# An antibody Fv against a penicillin-binding protein transpeptidase domain

The target is a penicillin-binding protein transpeptidase domain-containing protein from the Parcubacteria group.

Target sequence: MSVAVAAKTGTAQVPKKGCSDCYNIWISAFAPYEDPKIVLIIMLEDVEGKLSGVVVPVAKEILNWYFSK

Starting Fv, numbered sequentially along each chain: VH: EVQLVESGGGVVQPGRSLRLSCAASGFTLSKYPTHWVRQAPGKGLEWVAVIIGPGGLTYYADSVKGRFTISRDNSKSTLYLQMNNLRAEDTAVYYCAREPIYETGWIYEFQDYFDYWGQGTLVTVSS VL: QSVLTQPPSVSAAPGQKVTISCSGSSSNIGRNDVSWYQQLPGTAPKLLIYDNNERPSGIPDRFSGSKSGTSATLGITGLQTGDEADYYCGTSEGSFGSRVFGGGTKLTVL

In silico complex, binder last:
Amino acid sequence: MSVAVAAKTGTAQVPKKGCSDCYNIWISAFAPYEDPKIVLIIMLEDVEGKLSGVVVPVAKEILNWYFSK
Amino acid sequence: EVQLVESGGGVVQPGRSLRLSCAASGFTLSKYPTHWVRQAPGKGLEWVAVIIGPGGLTYYADSVKGRFTISRDNSKSTLYLQMNNLRAEDTAVYYCAREPIYETGWIYEFQDYFDYWGQGTLVTVSS
Amino acid sequence: QSVLTQPPSVSAAPGQKVTISCSGSSSNIGRNDVSWYQQLPGTAPKLLIYDNNERPSGIPDRFSGSKSGTSATLGITGLQTGDEADYYCGTSEGSFGSRVFGGGTKLTVL
Repeated sequence: MSVAVAAKTGTAQVPKKGCSDCYNIWISAFAPYEDPKIVLIIMLEDVEGKLSGVVVPVAKEILNWYFSK
Repeated sequence: EVQLVESGGGVVQPGRSLRLSCAASGFTLSKYPTHWVRQAPGKGLEWVAVIIGPGGLTYYADSVKGRFTISRDNSKSTLYLQMNNLRAEDTAVYYCAREPIYETGWIYEFQDYFDYWGQGTLVTVSS
Repeated sequence: QSVLTQPPSVSAAPGQKVTISCSGSSSNIGRNDVSWYQQLPGTAPKLLIYDNNERPSGIPDRFSGSKSGTSATLGITGLQTGDEADYYCGTSEGSFGSRVFGGGTKLTVL
């Protein structure tokens, strides 16, 4: 990844039947850090357990695609 | 080793302007989000503004938007707050504060807290 | 006027335990991590707890934090007279940039 990415993740517990340990996970990102050209916001809904790191690879793939086109 | 030192406070009349400075040392100022937070005498903390990253993105509290401008001079490692059209309710101790960044390869991850604060500079807007 | 709600004061004797609550909403505490700051009389705030329950280096383990839903709690055990201070909770409001604080809690140690 040749551009630097600024990002912030967030996690919110979701009180949902059938999922006793579910979370909504967000990443808010902008890139390049030095001269922003894109803002990316991703939410993964109803993820079991606290897996904030799961959203980071997803954001990386999207940004790689965006800057390679 | 990280230090933030505010200056430029004083007594001013309503409607006048004042510029605060925050001298930063021990870190690269342009890399870290840096904030102004104020505290009126006997009152709580109120967030004022932030400047983010080398691109210099800025955000302001509604109470100061249009009147205050956050800026910095990276070559002098100094953060500024230009305060125009000052009002009595702007009377406060003004702190600069650093938000940490965690760098993991290609990502600069921002946080929800301030790890270092300056000691503050008092601004009094007297009628 | 503070976005986050804290009790205005708490008190206890040396050696005892207190808790300080911080109540917010889904747009702040509900999705973002909570920090706590100690402000000793006449001084600047100092980071006490970050990421809901983490202590920076130099903060003793008798200070603890937790978060549940849209609320957070600071716990202090083994109270000392040097703990007399104002305590503030803080977090982000929404996405990048904006921050909110509680109104502060004054801790008195007998």

All structures and effects described here were computed, not measured experimentally.

## CDR-H3 and its neighboring loops

The first variant combined VH I101L, Y102R and Y108I in CDR-H3 and was predicted to be neutral. VH Ile108 lost the tyrosine's contact with target Ala4 but still met target Tyr33 and kept its backbone hydrogen bonds to target Val5 and Ala7. VH Leu101 only grazed Tyr33, and position 102 had no lasting contact before or after. The starting design remained the current lead.

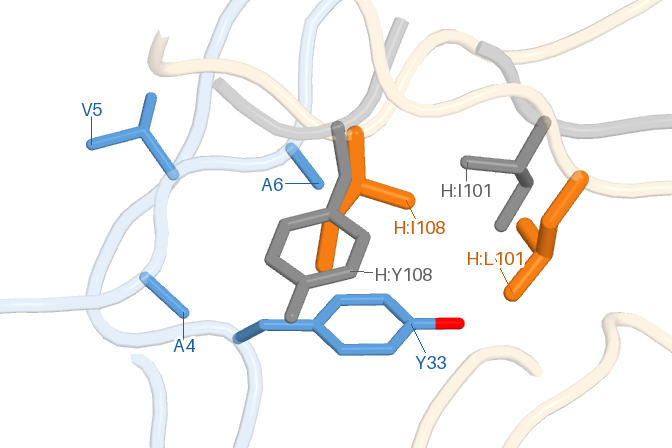
VH Y108I and I101L near target Ala4, Val5, Ala6 and Tyr33, with old side chains gray, new ones orange and target residues blue. The close-ups each come from a single predicted structure, whose polar contacts are dashed; some don't hold up in repeat predictions, and the text doesn't count them.

With VH G55A in CDR-H2 and VH I107V and E109I in CDR-H3, the modelled interaction got stronger. VH Ala55 rested against target Pro36, and VH Val107 against Lys60 on a target helix. VH Ile109 removed a charge beside target Ala7. Better nonpolar fit may have outweighed lost contacts with target Ala29 and Phe30, though no single mutation could be credited. This became the current lead.

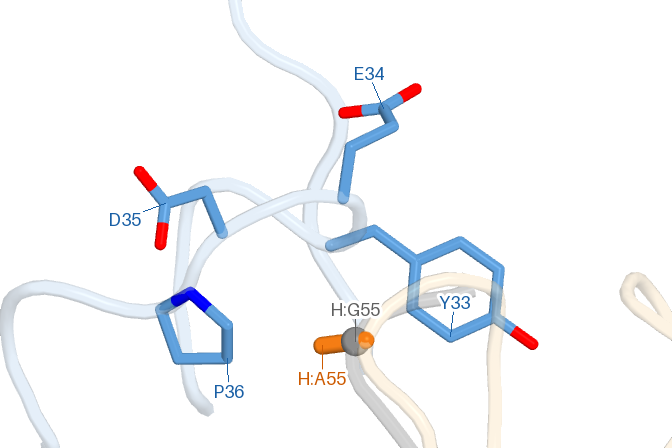
VH G55A beside target Tyr33, Glu34, Asp35 and Pro36.

Pairing VH I101A with VL S92V in CDR-L3 was computed to be strongly unfavorable. The complex could not be modelled reliably. In the current lead, VH Ile101 only brushed target Tyr33 and VL Ser92 only brushed target Lys8, so their contacts did not explain the loss.

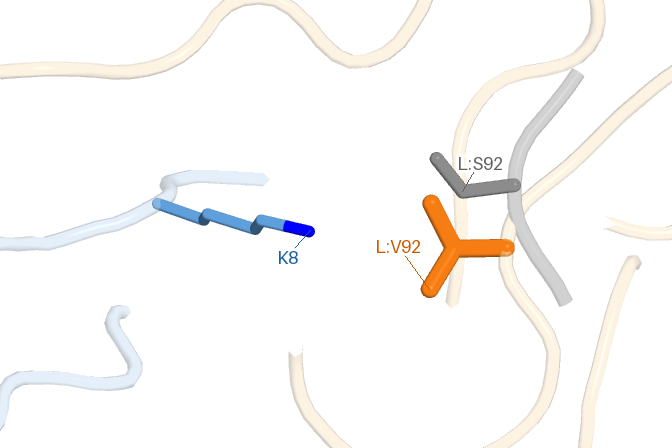
VL S92V beside target Lys8.

The variant carrying VH Y32K, VH W106G and VL S95P came out ahead in the prediction. VH Gly106 gave up the tryptophan's contacts with target Met1, Val5 and Lys60 but kept the backbone bond to Val5. The VH Gly105 backbone gained a hydrogen bond to Lys60, and VH Val107 reached target Val56, suggesting that a less bulky loop settled closer to the helix. VL Pro95 replaced a hydrogen bond to target Ser28 with packing, while VH position 32 remained without steady contact. All three mutations were carried forward.

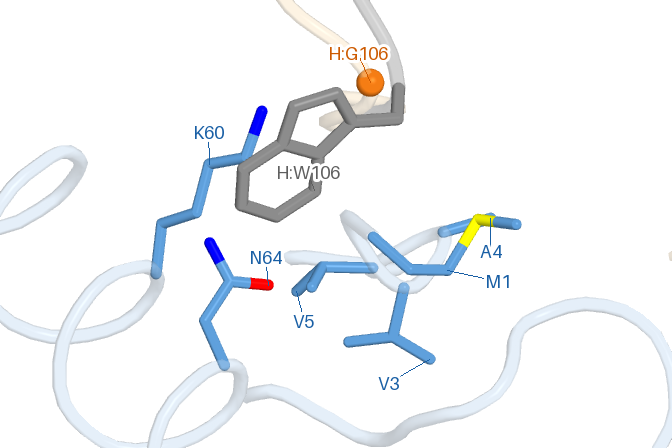
VH W106G near target Met1, Val5 and Lys60.

## The strand pairing around VH Tyr108

Predicted affinity fell sharply with VH A55V, VH Y108W and VL F96N. No dependable binding geometry emerged. VL Phe96 had lain against target Ala7, Lys8, Ser28 and Phe30, a patch that a small, polar asparagine would probably cover poorly. Crowding by the larger VH side chains, near target Pro36 and Tyr33, was also possible.

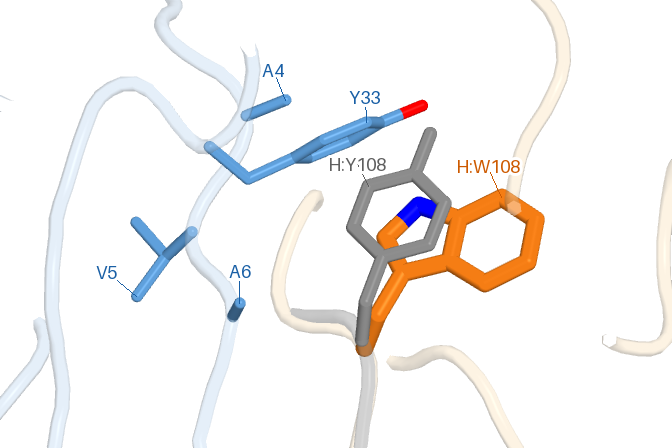
VH Y108W beside target Ala4, Val5, Ala6 and Tyr33.

VH Y108E, VH D112L and VL P95V together were predicted to be highly deleterious. VH Glu108 kept the backbone pairing but put a charge against target Ala6 and Tyr33. VH Leu112 touched target Lys8 without the aspartate's salt bridge, and VL Val95 traded Ser28 packing for a backbone bond to that lysine. VH Gly106 also lost its bond to target Val5. Poorly matched charges were a plausible cause.

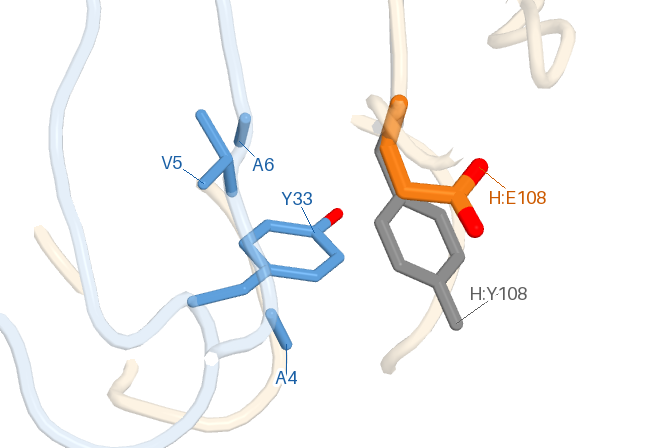
VH Y108E beside target Ala4, Val5, Ala6 and Tyr33.

VH Y108F with D112E left predicted affinity essentially unchanged. VH Phe108 kept the backbone bonds and lay against target Ala4 and Tyr33, so the hydroxyl appeared dispensable. VH Glu112 preserved the salt bridge to target Lys8, although VL Asn32 and VH Phe110 lost their contacts with it. The current lead was retained.

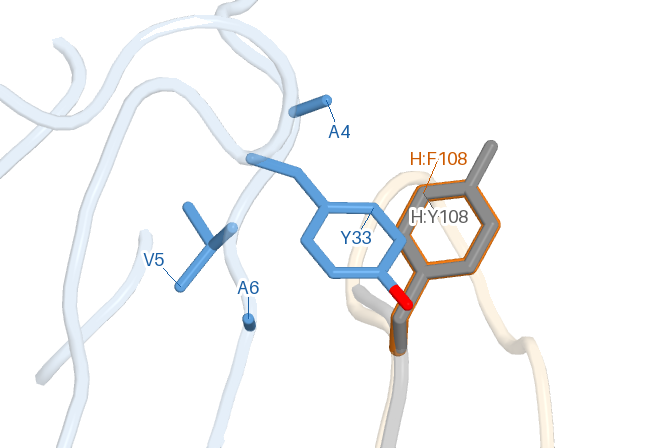
VH Y108F beside target Ala4, Val5, Ala6 and Tyr33.

## CDR-H2 and the tip of CDR-H3

The modelled interaction got much weaker with VH P54K, G105E and F110W. This variant had no reliable placement on the target. VH Pro54 had rested on target Tyr33 and Glu34, VH Gly105 had bonded to target Lys60, and VH Phe110 had fitted among target Ala6, Lys8 and Tyr33. Each replacement was larger and might have disturbed a close fit.

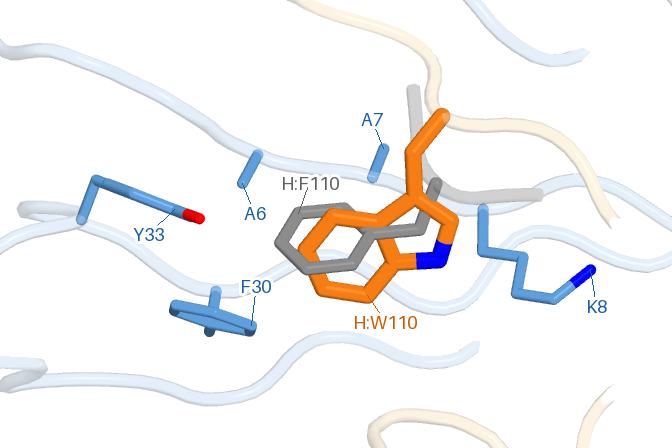
VH F110W among target Ala6, Ala7, Lys8, Phe30 and Tyr33.

A variant with VH L57A and VL S92A came out behind in the prediction. VH Leu57 had covered target Phe30, which alanine no longer reached. VL Ala92 grazed target Lys8 much as serine had, while VH Phe110 lost contact with that lysine. The lost hydrophobic packing offered the simplest explanation.

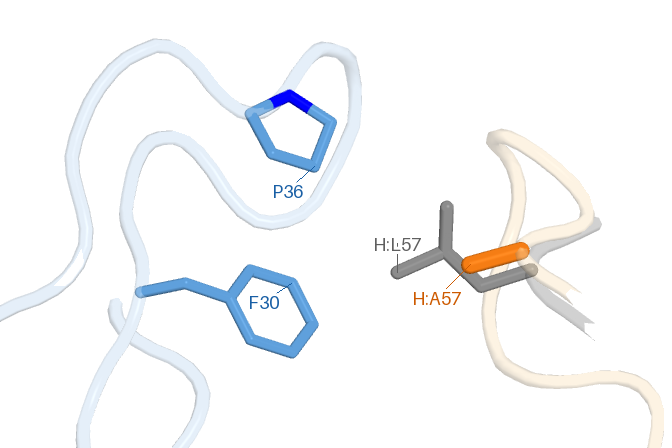
VH L57A near target Phe30 and Pro36.

VH P54S with G106N was computed to be very unfavorable. New hydrogen bonds formed from VH Ser54 to target Glu34 and from VH Asn106 to the target Val3 backbone. However, the proline's packing disappeared, as did the links from VH Lys31 to target Tyr33, VH Ala55 to target Pro36 and VH Gly105 to target Lys60. The added polar contacts apparently could not compensate.

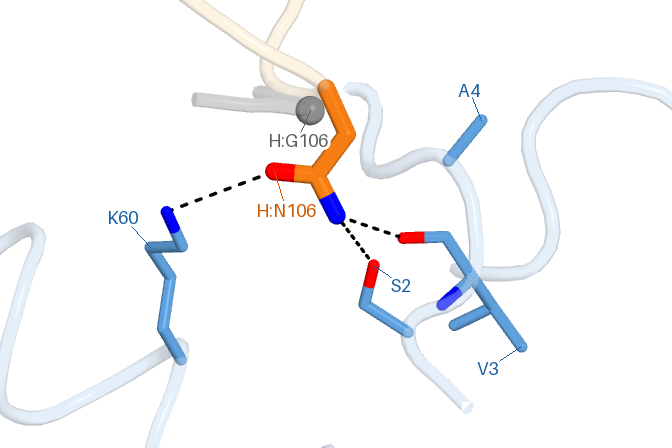
VH G106N near target Ser2, Val3, Ala4 and Lys60.

Combining VH P54Y, VH G106S and VL N32E also lowered predicted affinity greatly. VH Tyr54 still met target Tyr33 and Glu34, VH Ser106 bonded to the target Val3 backbone, and VL Glu32 turned a hydrogen bond with target Lys8 into a salt bridge. VH Gly105 again lost target Lys60, but the contacts hardly accounted for so large a drop. The loop shapes allowed by proline and glycine may have mattered.

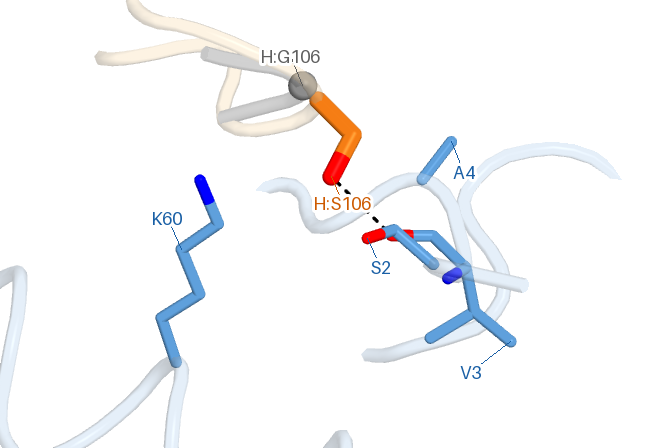
VH G106S near target Ser2, Val3, Ala4 and Lys60.

## Hydrophobic contacts from VH and VL

VH V107I, VH F110L and VL R31L were predicted to be severely deleterious as a set. VH Ile107 kept target Lys60 but lost Val5 and Val56. VH Leu110 retained its backbone bond to target Ala7 without reaching Ala6 or Tyr33, and VL Phe96 lost target Ala7 and Lys8. In CDR-L1, VL Leu31 preserved the arginine's contacts with target Thr11 and Trp26 and added a backbone bond to Trp26. The damage therefore seemed to center on CDR-H3.

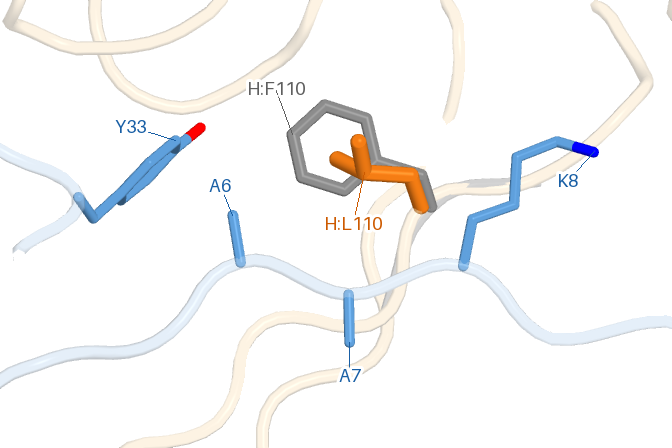
VH F110L near target Ala6, Ala7, Lys8 and Tyr33.

The variant with VH L57N and VL S92M fell far behind in the prediction. VH Asn57 left target Phe30 and only skimmed Pro36. VL Met92 pressed against target Lys8, and VL Asn32 lost its hydrogen bond there. This again suggested a need for leucine's nonpolar reach, although both substitutions of VH Leu57 had come with a mutation at VL Ser92.

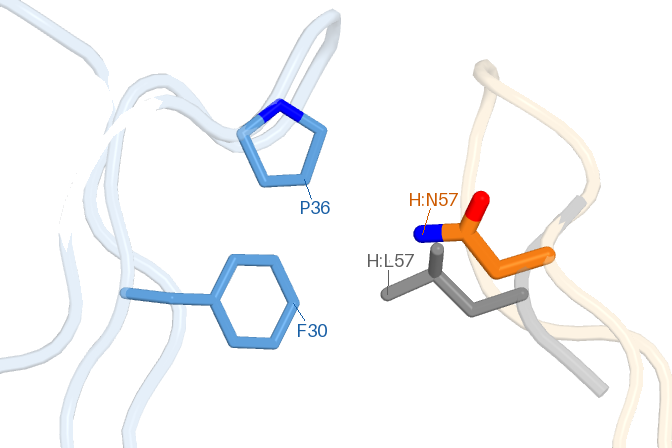
VH L57N near target Phe30 and Pro36.

VH K31I, V107F and Y108L made no appreciable difference to the modelled interaction. VH Phe107 extended the valine's contacts to target Met1, Ala7 and Ala59, while VH Gly105 lost its bond to target Lys60. VH Ile31 kept the backbone bond to target Tyr33, and VH Leu108 kept both strand pairing and Tyr33 contact. Broader packing brought no net gain, and the current lead stood.

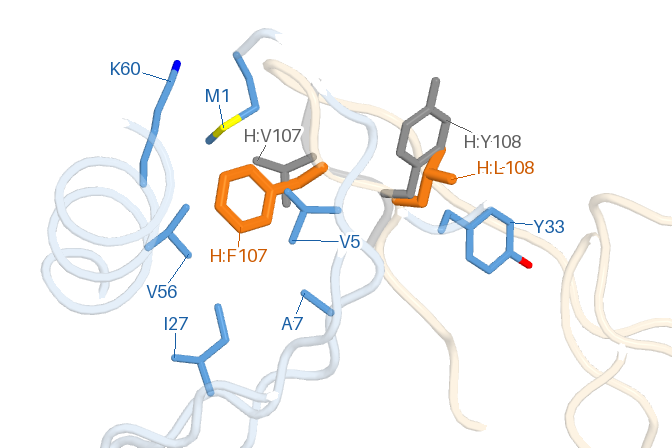
VH V107F and Y108L near target Met1, Val5, Ala7, Tyr33, Val56 and Lys60.

Predicted affinity rose with VL R31L and G94D. VL Leu31 kept the backbone bond to target Thr11 and the contact with Trp26, and also lay against target Gly10, a surface plausibly suited to an uncharged side chain. VL Asp94, like the glycine, had no lasting contact. VH Ile109 gained target Val56, while VH Lys31 and Ala55 lost target Tyr33 and Pro36, respectively. The result suggested that R31L had not by itself caused the earlier loss, and this variant became the current lead.

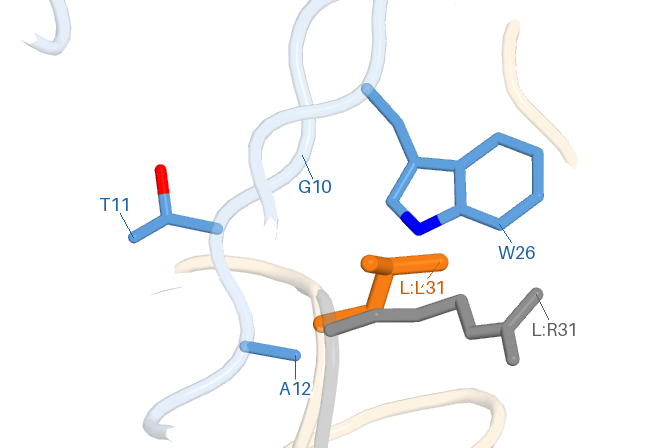
VL R31L beside target Gly10, Thr11, Ala12 and Trp26.

## The interface as a whole

The best design carried VH Y32K, G55A, W106G, I107V and E109I with VL R31L, G94D and S95P. It came out far ahead of the start in the prediction, with a confidently modelled interface.

Final sequence: VH: EVQLVESGGGVVQPGRSLRLSCAASGFTLSKKPTHWVRQAPGKGLEWVAVIIGPAGLTYYADSVKGRFTISRDNSKSTLYLQMNNLRAEDTAVYYCAREPIYETGGVYIFQDYFDYWGQGTLVTVSS VL: QSVLTQPPSVSAAPGQKVTISCSGSSSNIGLNDVSWYQQLPGTAPKLLIYDNNERPSGIPDRFSGSKSGTSATLGITGLQTGDEADYYCGTSEDPFGSRVFGGGTKLTVL

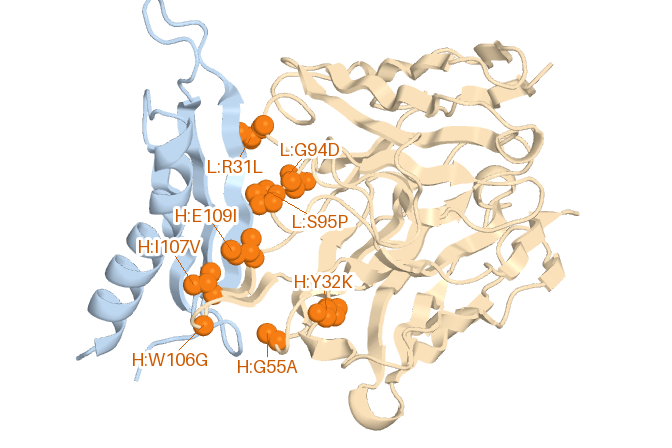
The final complex, with the target pale blue, the binder pale orange and side chains that differ from the start as orange spheres.

The predictions favor a CDR-H3 that pairs its backbone with target Val5 and Ala7 through VH positions 106, 108 and 110. Position 108 tolerated tyrosine, phenylalanine, leucine or isoleucine against target Tyr33, whereas phenylalanine was preferred at 110. Glycines at VH 105 and 106, with nonpolar residues at 107 and 109, appear to suit the approach to the target helix at Val56 and Lys60.

Around this core, the models favor an acidic residue at VH 112 for target Lys8, proline at VH 54 against target Tyr33 and Glu34, and hydrophobic cover for target Phe30 from VH Ile52, VH Leu57 and VL Phe96. VL Leu31 fits against target Gly10 and Trp26, and VL Pro95 against target Lys8 and Ser28.

They argue against a charge at VH 108, loss of the Lys8 salt bridge, small or polar replacements over Phe30, and substitution of VH Pro54 or VL Ser92. Extra hydrogen bonds near target Val3 did not rescue the variants that made them. Because every variant combined mutations, these preferences remain inferences about individual positions.